Mutations in a nanobody against a putative Rickettsia 17 kDa surface antigen

The target was a putative Rickettsia 17 kDa surface antigen from Rhodospirillales.

Target sequence: MDAADNAGLQGALRQVAAKPVDEVVGWANPDSGKRGAVKILRDGYDSDNRPCREFHSVVILDKLYQHATGFLCRQPDGAWEVADLREFPLFRRPD

Starting nanobody, numbered sequentially along the chain: QVQLQESGGGLVQPGGSLRLSCAASGSIFSNALMGWYRQAPGKQRELVAAITPQGSASYADSVKGRFTISRDNAKNTVYLQMNSLKPEDTAVYYCTAFIYDDEYDYWGQGTQVTVSS

The structures and binding effects described here, however plausible, were only computed and never measured.

The first mutation, Y59W in CDR2, made predicted binding no different from that of the starting design. Tyr59 only grazed the target loop at Pro30 and Asp31, and the larger tryptophan did no more. Elsewhere, the binder's Leu47 and Trp107 picked up packing against target Gly33 and Lys63, respectively, while its Ser58 lost hold of target Ala28. These shifts may have cancelled out, and the starting design remained the parent.

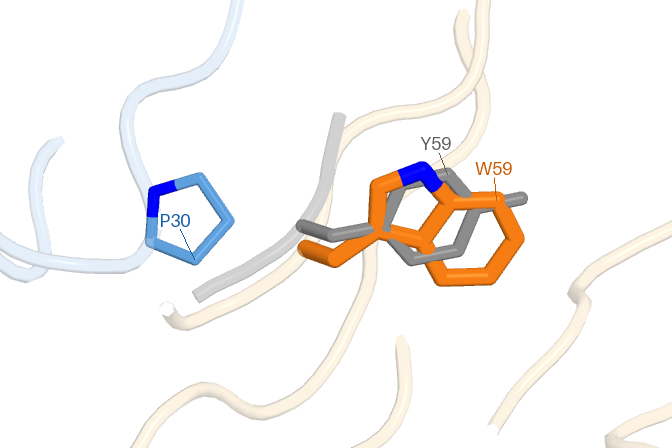
Y59W beside target Pro30, with the old side chain in gray, the new one in orange and the target in blue. Dashes in these pictures mark polar contacts in a single prediction; the discussion ignores those that don't recur across predictions.

The T96I mutant, altered at the base of CDR3, was expected to bind on par with the parent. Isoleucine packed against target Arg35, which threonine had hardly reached, and binder Leu47 gained contact with target Gly33. However, the framework residue Tyr37 lost its hydrogen bond to Arg35, so added packing may simply have replaced a polar contact.

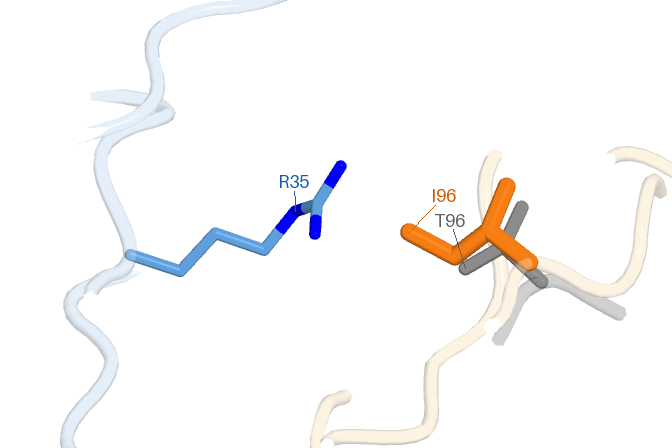
T96I with target Arg35.

With L33E in CDR1, modelled affinity sank below the parent's. Leu33 had rested against target Arg35, and the mutant could not be placed reliably on the target. A glutamate beside an arginine might seem attractive, but Arg35 already had a salt bridge to binder Asp105, and its long side chain may have been better served by a nonpolar neighbour here.

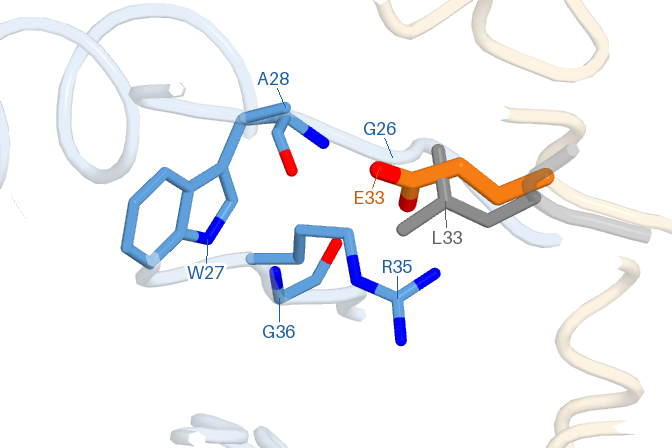
L33E with target Gly26, Trp27, Ala28, Arg35 and Gly36.

Swapping in A50S in CDR2 gave a weaker predicted binder. Ala50 lay just within reach of target Ala28. Serine brushed both Ala28 and Arg35 without forming a hydrogen bond, and binder Leu47 stopped packing against Arg35. A hydroxyl that gives up water without finding a partner is costly, which may explain the loss.

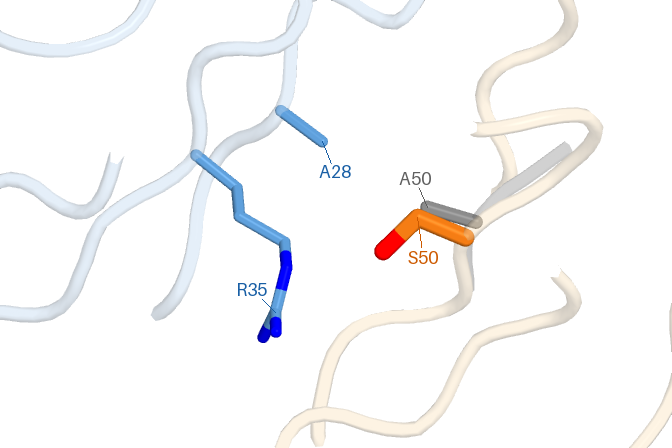
A50S with target Ala28 and Arg35.

Checked in silico, Y100F in CDR3 looked like an upgrade. Tyr100 had sat among target Val24, Ala37, Lys39, His56 and Val58, hydrogen bonding to the side chain and backbone of His56. Phenylalanine gave up those bonds but kept the packing and extended it to Val38. This largely nonpolar patch on the target's strands apparently valued the ring more than the hydroxyl. Elsewhere, binder Thr52 reached target Trp27, Gln54 traded a hydrogen bond to the target's Val24 backbone for one to Gln15, the Asp105 backbone bonded to target Arg93, and Leu47 left target Arg35. The Y100F mutant became the parent.

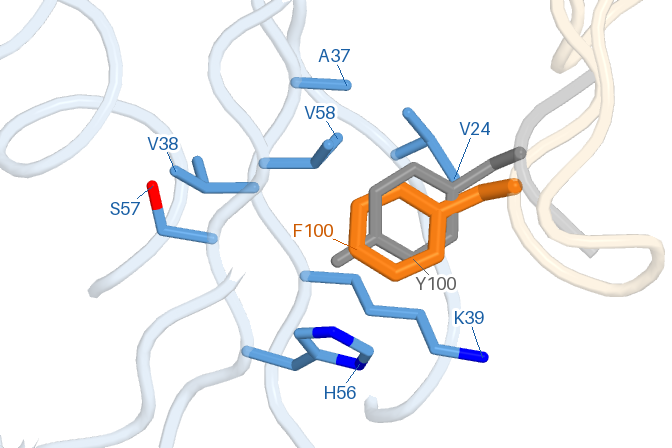
Y100F among target Val24, Ala37, Val38, Lys39, His56 and Val58.

Predicted binding after Y59W, now made on the new parent, was tentatively unchanged. Either ring merely skimmed target Pro30 and Asp31. Binder Ser58 again lost its hydrogen bond and packing with target Ala28, this time with nothing gained in return, which suggested that those contacts contributed little.

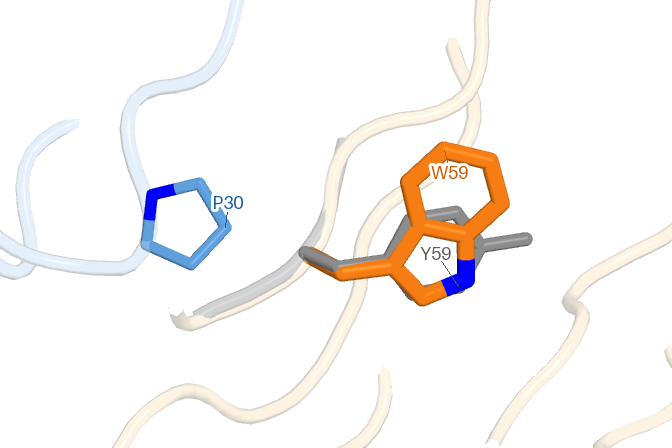
Y59W on the Y100F parent, with target Pro30.

T52H in CDR2 made computed binding far weaker. Thr52 had lain against target Gly26 and Trp27, and with histidine no dependable bound structure emerged. Glycine lets a partner come very close to a strand's backbone, so there was probably too little room for an imidazole ring.

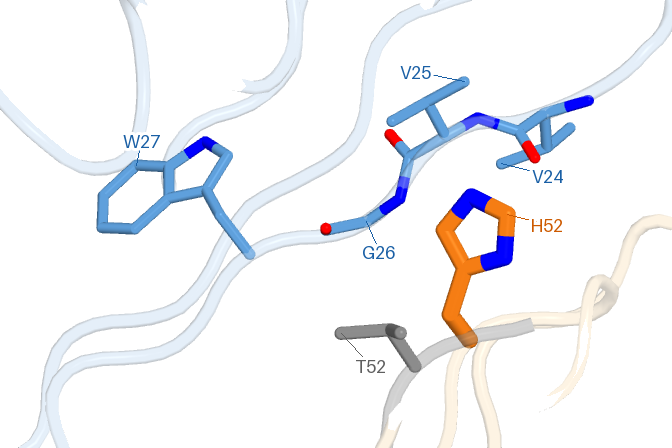
T52H with target Val24, Val25, Gly26 and Trp27.

The F98Y mutant in CDR3 was predicted to bind about as well as the parent. Phe98 covered target Val58, Ile60 and Tyr65, and tyrosine covered the same hydrophobic surface. The ring seemed to do the work, with the added hydroxyl tolerated but finding no partner on the target.

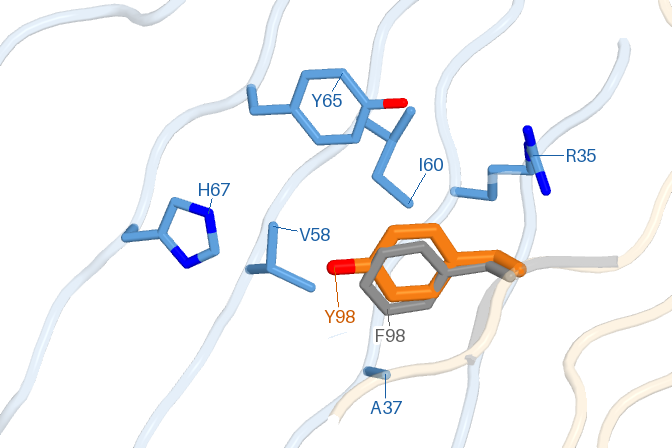
F98Y with target Val58, Ile60, Tyr65 and their neighbours.

For Y104F, also in CDR3, modelled affinity stayed level with the parent's. In the parent, Tyr104 both packed against and hydrogen bonded to Arg93, in the target's C-terminal tail. Phenylalanine kept only the packing, and a salt bridge from binder Asp105 to Arg93 disappeared too. These polar contacts were apparently worth little, perhaps because water could replace them.

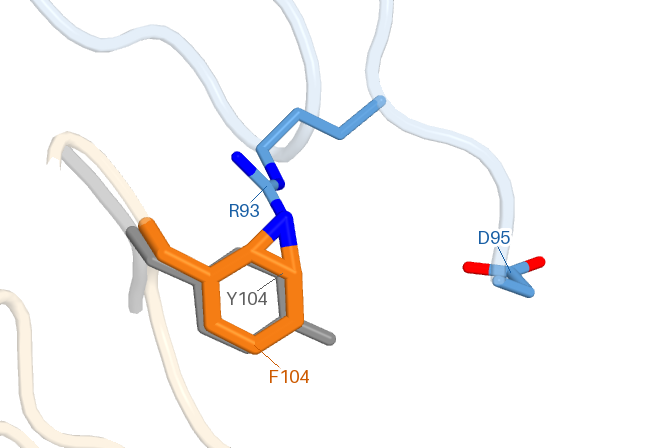
Y104F with target Arg93 and Asp95.

With Q54T swapped into CDR2, the nanobody ended up a weaker binder in the prediction. Gln54 had hydrogen bonded to target Gln15 and the backbone of Gly26 while lying against Val25. Threonine made no lasting contact, and binder Pro53 also came away from target Val24. The shorter, branched side chain probably could not span the gap to the target's helix and strand.

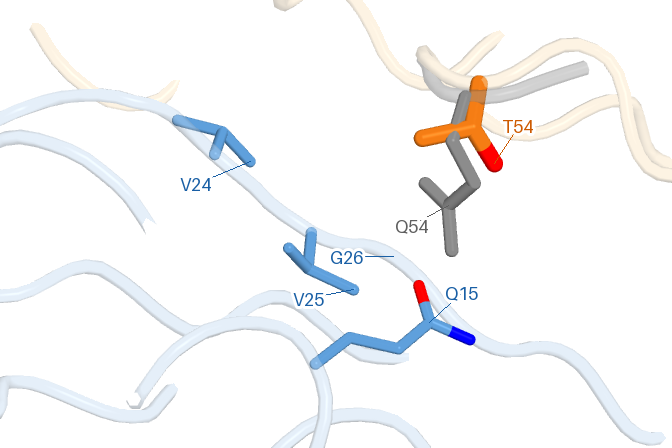
Q54T with target Gln15, Val24, Val25 and Gly26.

An in silico check of Y104V suggested a wash. Valine still packed against target Arg93, without tyrosine's hydrogen bond. Binder Asp105 lost its links to Arg93 but bonded through its backbone to target Tyr65, and Leu47 returned to target Arg35. Together with Y104F, this implied that position 104 needed neither a hydroxyl nor an aromatic ring.

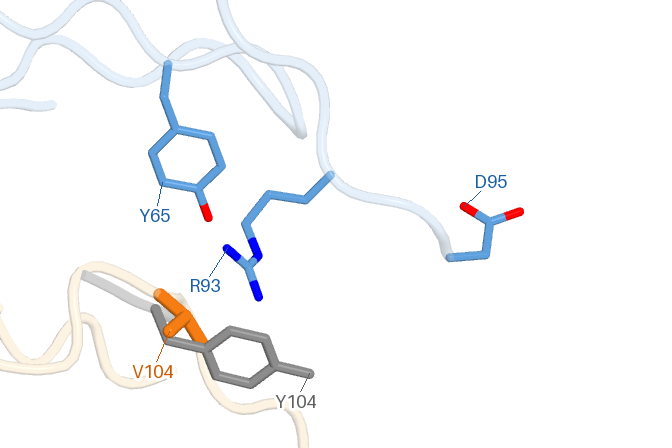
Y104V with target Tyr65, Arg93 and Asp95.

After N31R in CDR1, computed binding to the target appeared unchanged. Asn31 had packed against target Val24 and hydrogen bonded to its backbone. Arginine instead reached target Asp22, forming a salt bridge and a hydrogen bond to its backbone. Nearby, binder Gln54 switched from target Gln15 back to the Val24 backbone, while Thr52 and Pro53 lost packing against target Trp27 and Val24. The new charge pair seemed only to repay what it displaced.

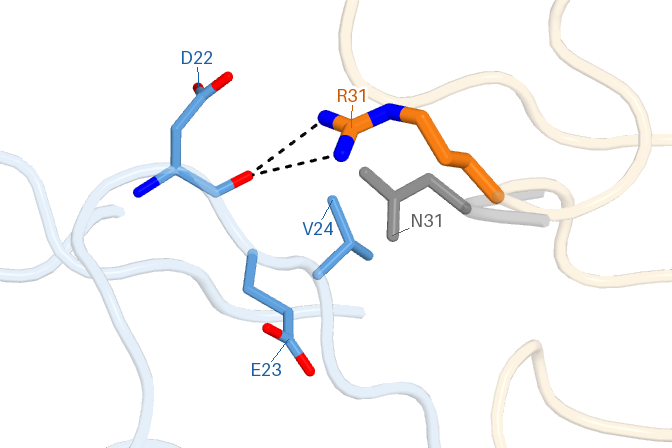
N31R with target Asp22, Glu23 and Val24.

D105E in CDR3 made predicted binding far stronger. Asp105 had formed salt bridges with target Arg35 and Arg93, a hydrogen bond with Tyr65 and a backbone hydrogen bond with Arg93. Glu105 kept the bridge to Arg35 alone and bonded to Tyr65 through its backbone. Binder Phe98 gained packing against target Ala37, and the Glu103 backbone bonded to target Arg93. Meanwhile, binder Arg45 lost its salt bridge to target Asp62, and Thr52 and Ser58 lost packing against target Trp27 and Ala28. The contacts alone did not explain so large a gain, although the extra methylene may have let the carboxylate meet Arg35 with less strain on the loop. This mutant, carrying Y100F and D105E, became the parent.

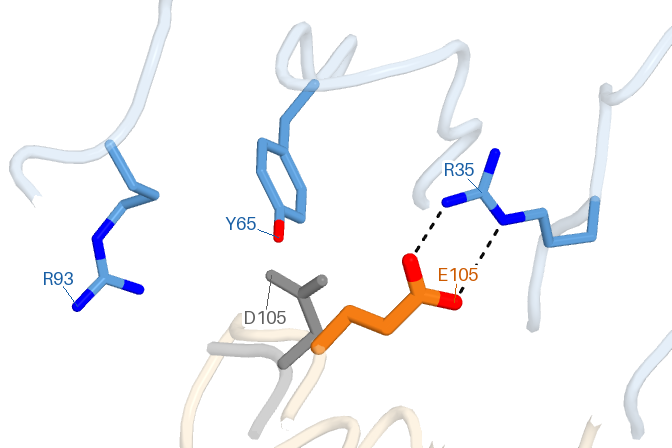
D105E with target Arg35, Tyr65 and Arg93.

The F100N mutant was expected to bind far more weakly than this parent. Phe100 had filled the patch formed by target Val24, Ala37, Val38, Lys39, His56 and Val58, whereas asparagine left the binding mode uncertain. A small polar amide presumably could not stand in for the ring on such a surface, pointing to this position as a hydrophobic anchor.

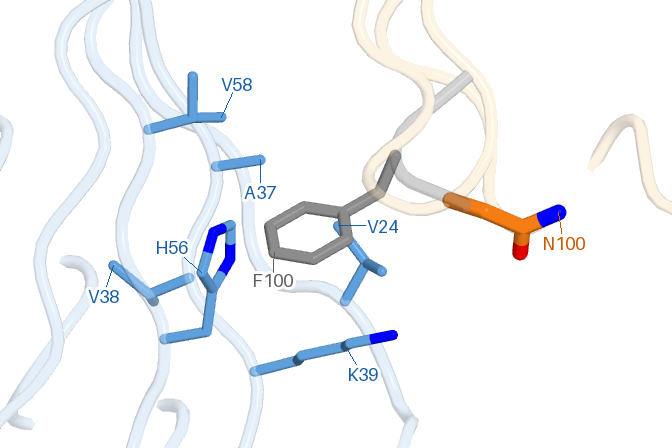
F100N with target Val24, Ala37, Val38, Lys39, His56 and Val58.

The F100V mutant's predicted affinity fell below the parent's. Valine retained contact with target Val24, Ala37 and Val58 but no longer reached Val38, Lys39 or His56. The loss was milder than with asparagine, suggesting that nonpolar character preserved part of the interaction and that a ring's size was needed for the rest.

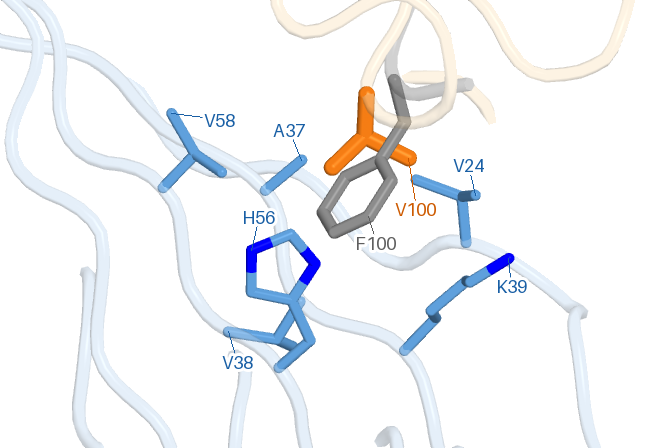
F100V with target Val24, Ala37, Val38, Lys39, His56 and Val58.

Swapping in Y59D left the nanobody a weaker binder, as modelled. Like tyrosine, aspartate made only glancing contact with target Pro30 and Asp31, so the contacts offered no explanation. Since neutral tryptophan had been tolerated here, repulsion from Asp31 or the loss of an aromatic ring supporting CDR2 could have been responsible.

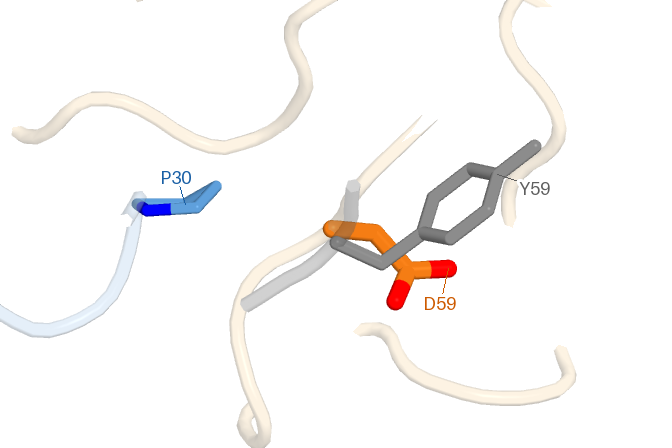
Y59D with target Pro30.

Tested in silico, E103D in CDR3 looked like an even trade. Glu103 had packed against target His67, whereas aspartate hydrogen bonded to it and packed against Tyr65. Both kept the backbone hydrogen bond to target Arg93, and binder Gln54 again shifted from target Gln15 to the Val24 backbone. Either acid seemed to fit, and the parent was kept.

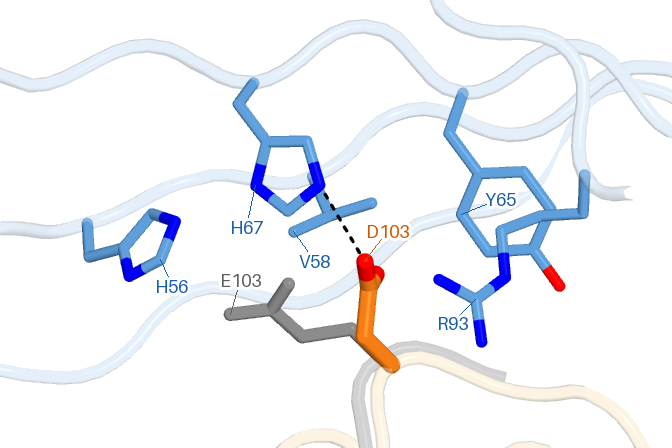
E103D with target His56, Val58, Tyr65, His67 and Arg93.

The best design overall carried Y100F and D105E. It was predicted to bind far more strongly than the starting nanobody, and its interface was modelled with confidence.

Final sequence: QVQLQESGGGLVQPGGSLRLSCAASGSIFSNALMGWYRQAPGKQRELVAAITPQGSASYADSVKGRFTISRDNAKNTVYLQMNSLKPEDTAVYYCTAFIFDDEYEYWGQGTQVTVSS

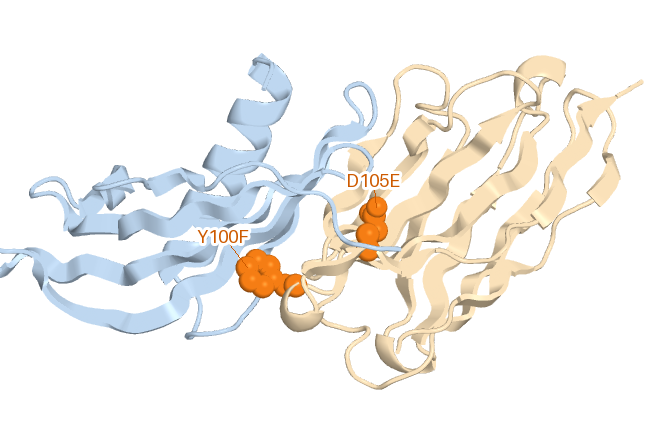
The whole final complex, with the target in pale blue, the binder in pale orange and the Y100F and D105E side chains as orange spheres.

Overall, the predictions favored a binder whose CDR3 laid aromatic rings on the target's nonpolar strand surface. Phenylalanine was the best residue tried at position 100, against target Val24, Ala37, Val38 and Val58, while either phenylalanine or tyrosine served at 98, over Val58, Ile60 and Tyr65. They strongly favored glutamate over aspartate at 105 as the partner for target Arg35, with the binder's Leu33 and Tyr37 also contacting that arginine. In CDR2, they favored a compact threonine at 52, close to target Gly26, and a long polar glutamine at 54 that could reach the target's backbone.

There was more freedom at binder positions 31, 96, 103 and 104, and for another aromatic residue at 59, although none of these changes improved predicted binding. The changes to avoid, by the same predictions, were a smaller side chain at 100, especially a polar one, along with a bulky ring at 52, a shortened side chain at 54, a hydroxyl at 50 and a negative charge at 33 or 59.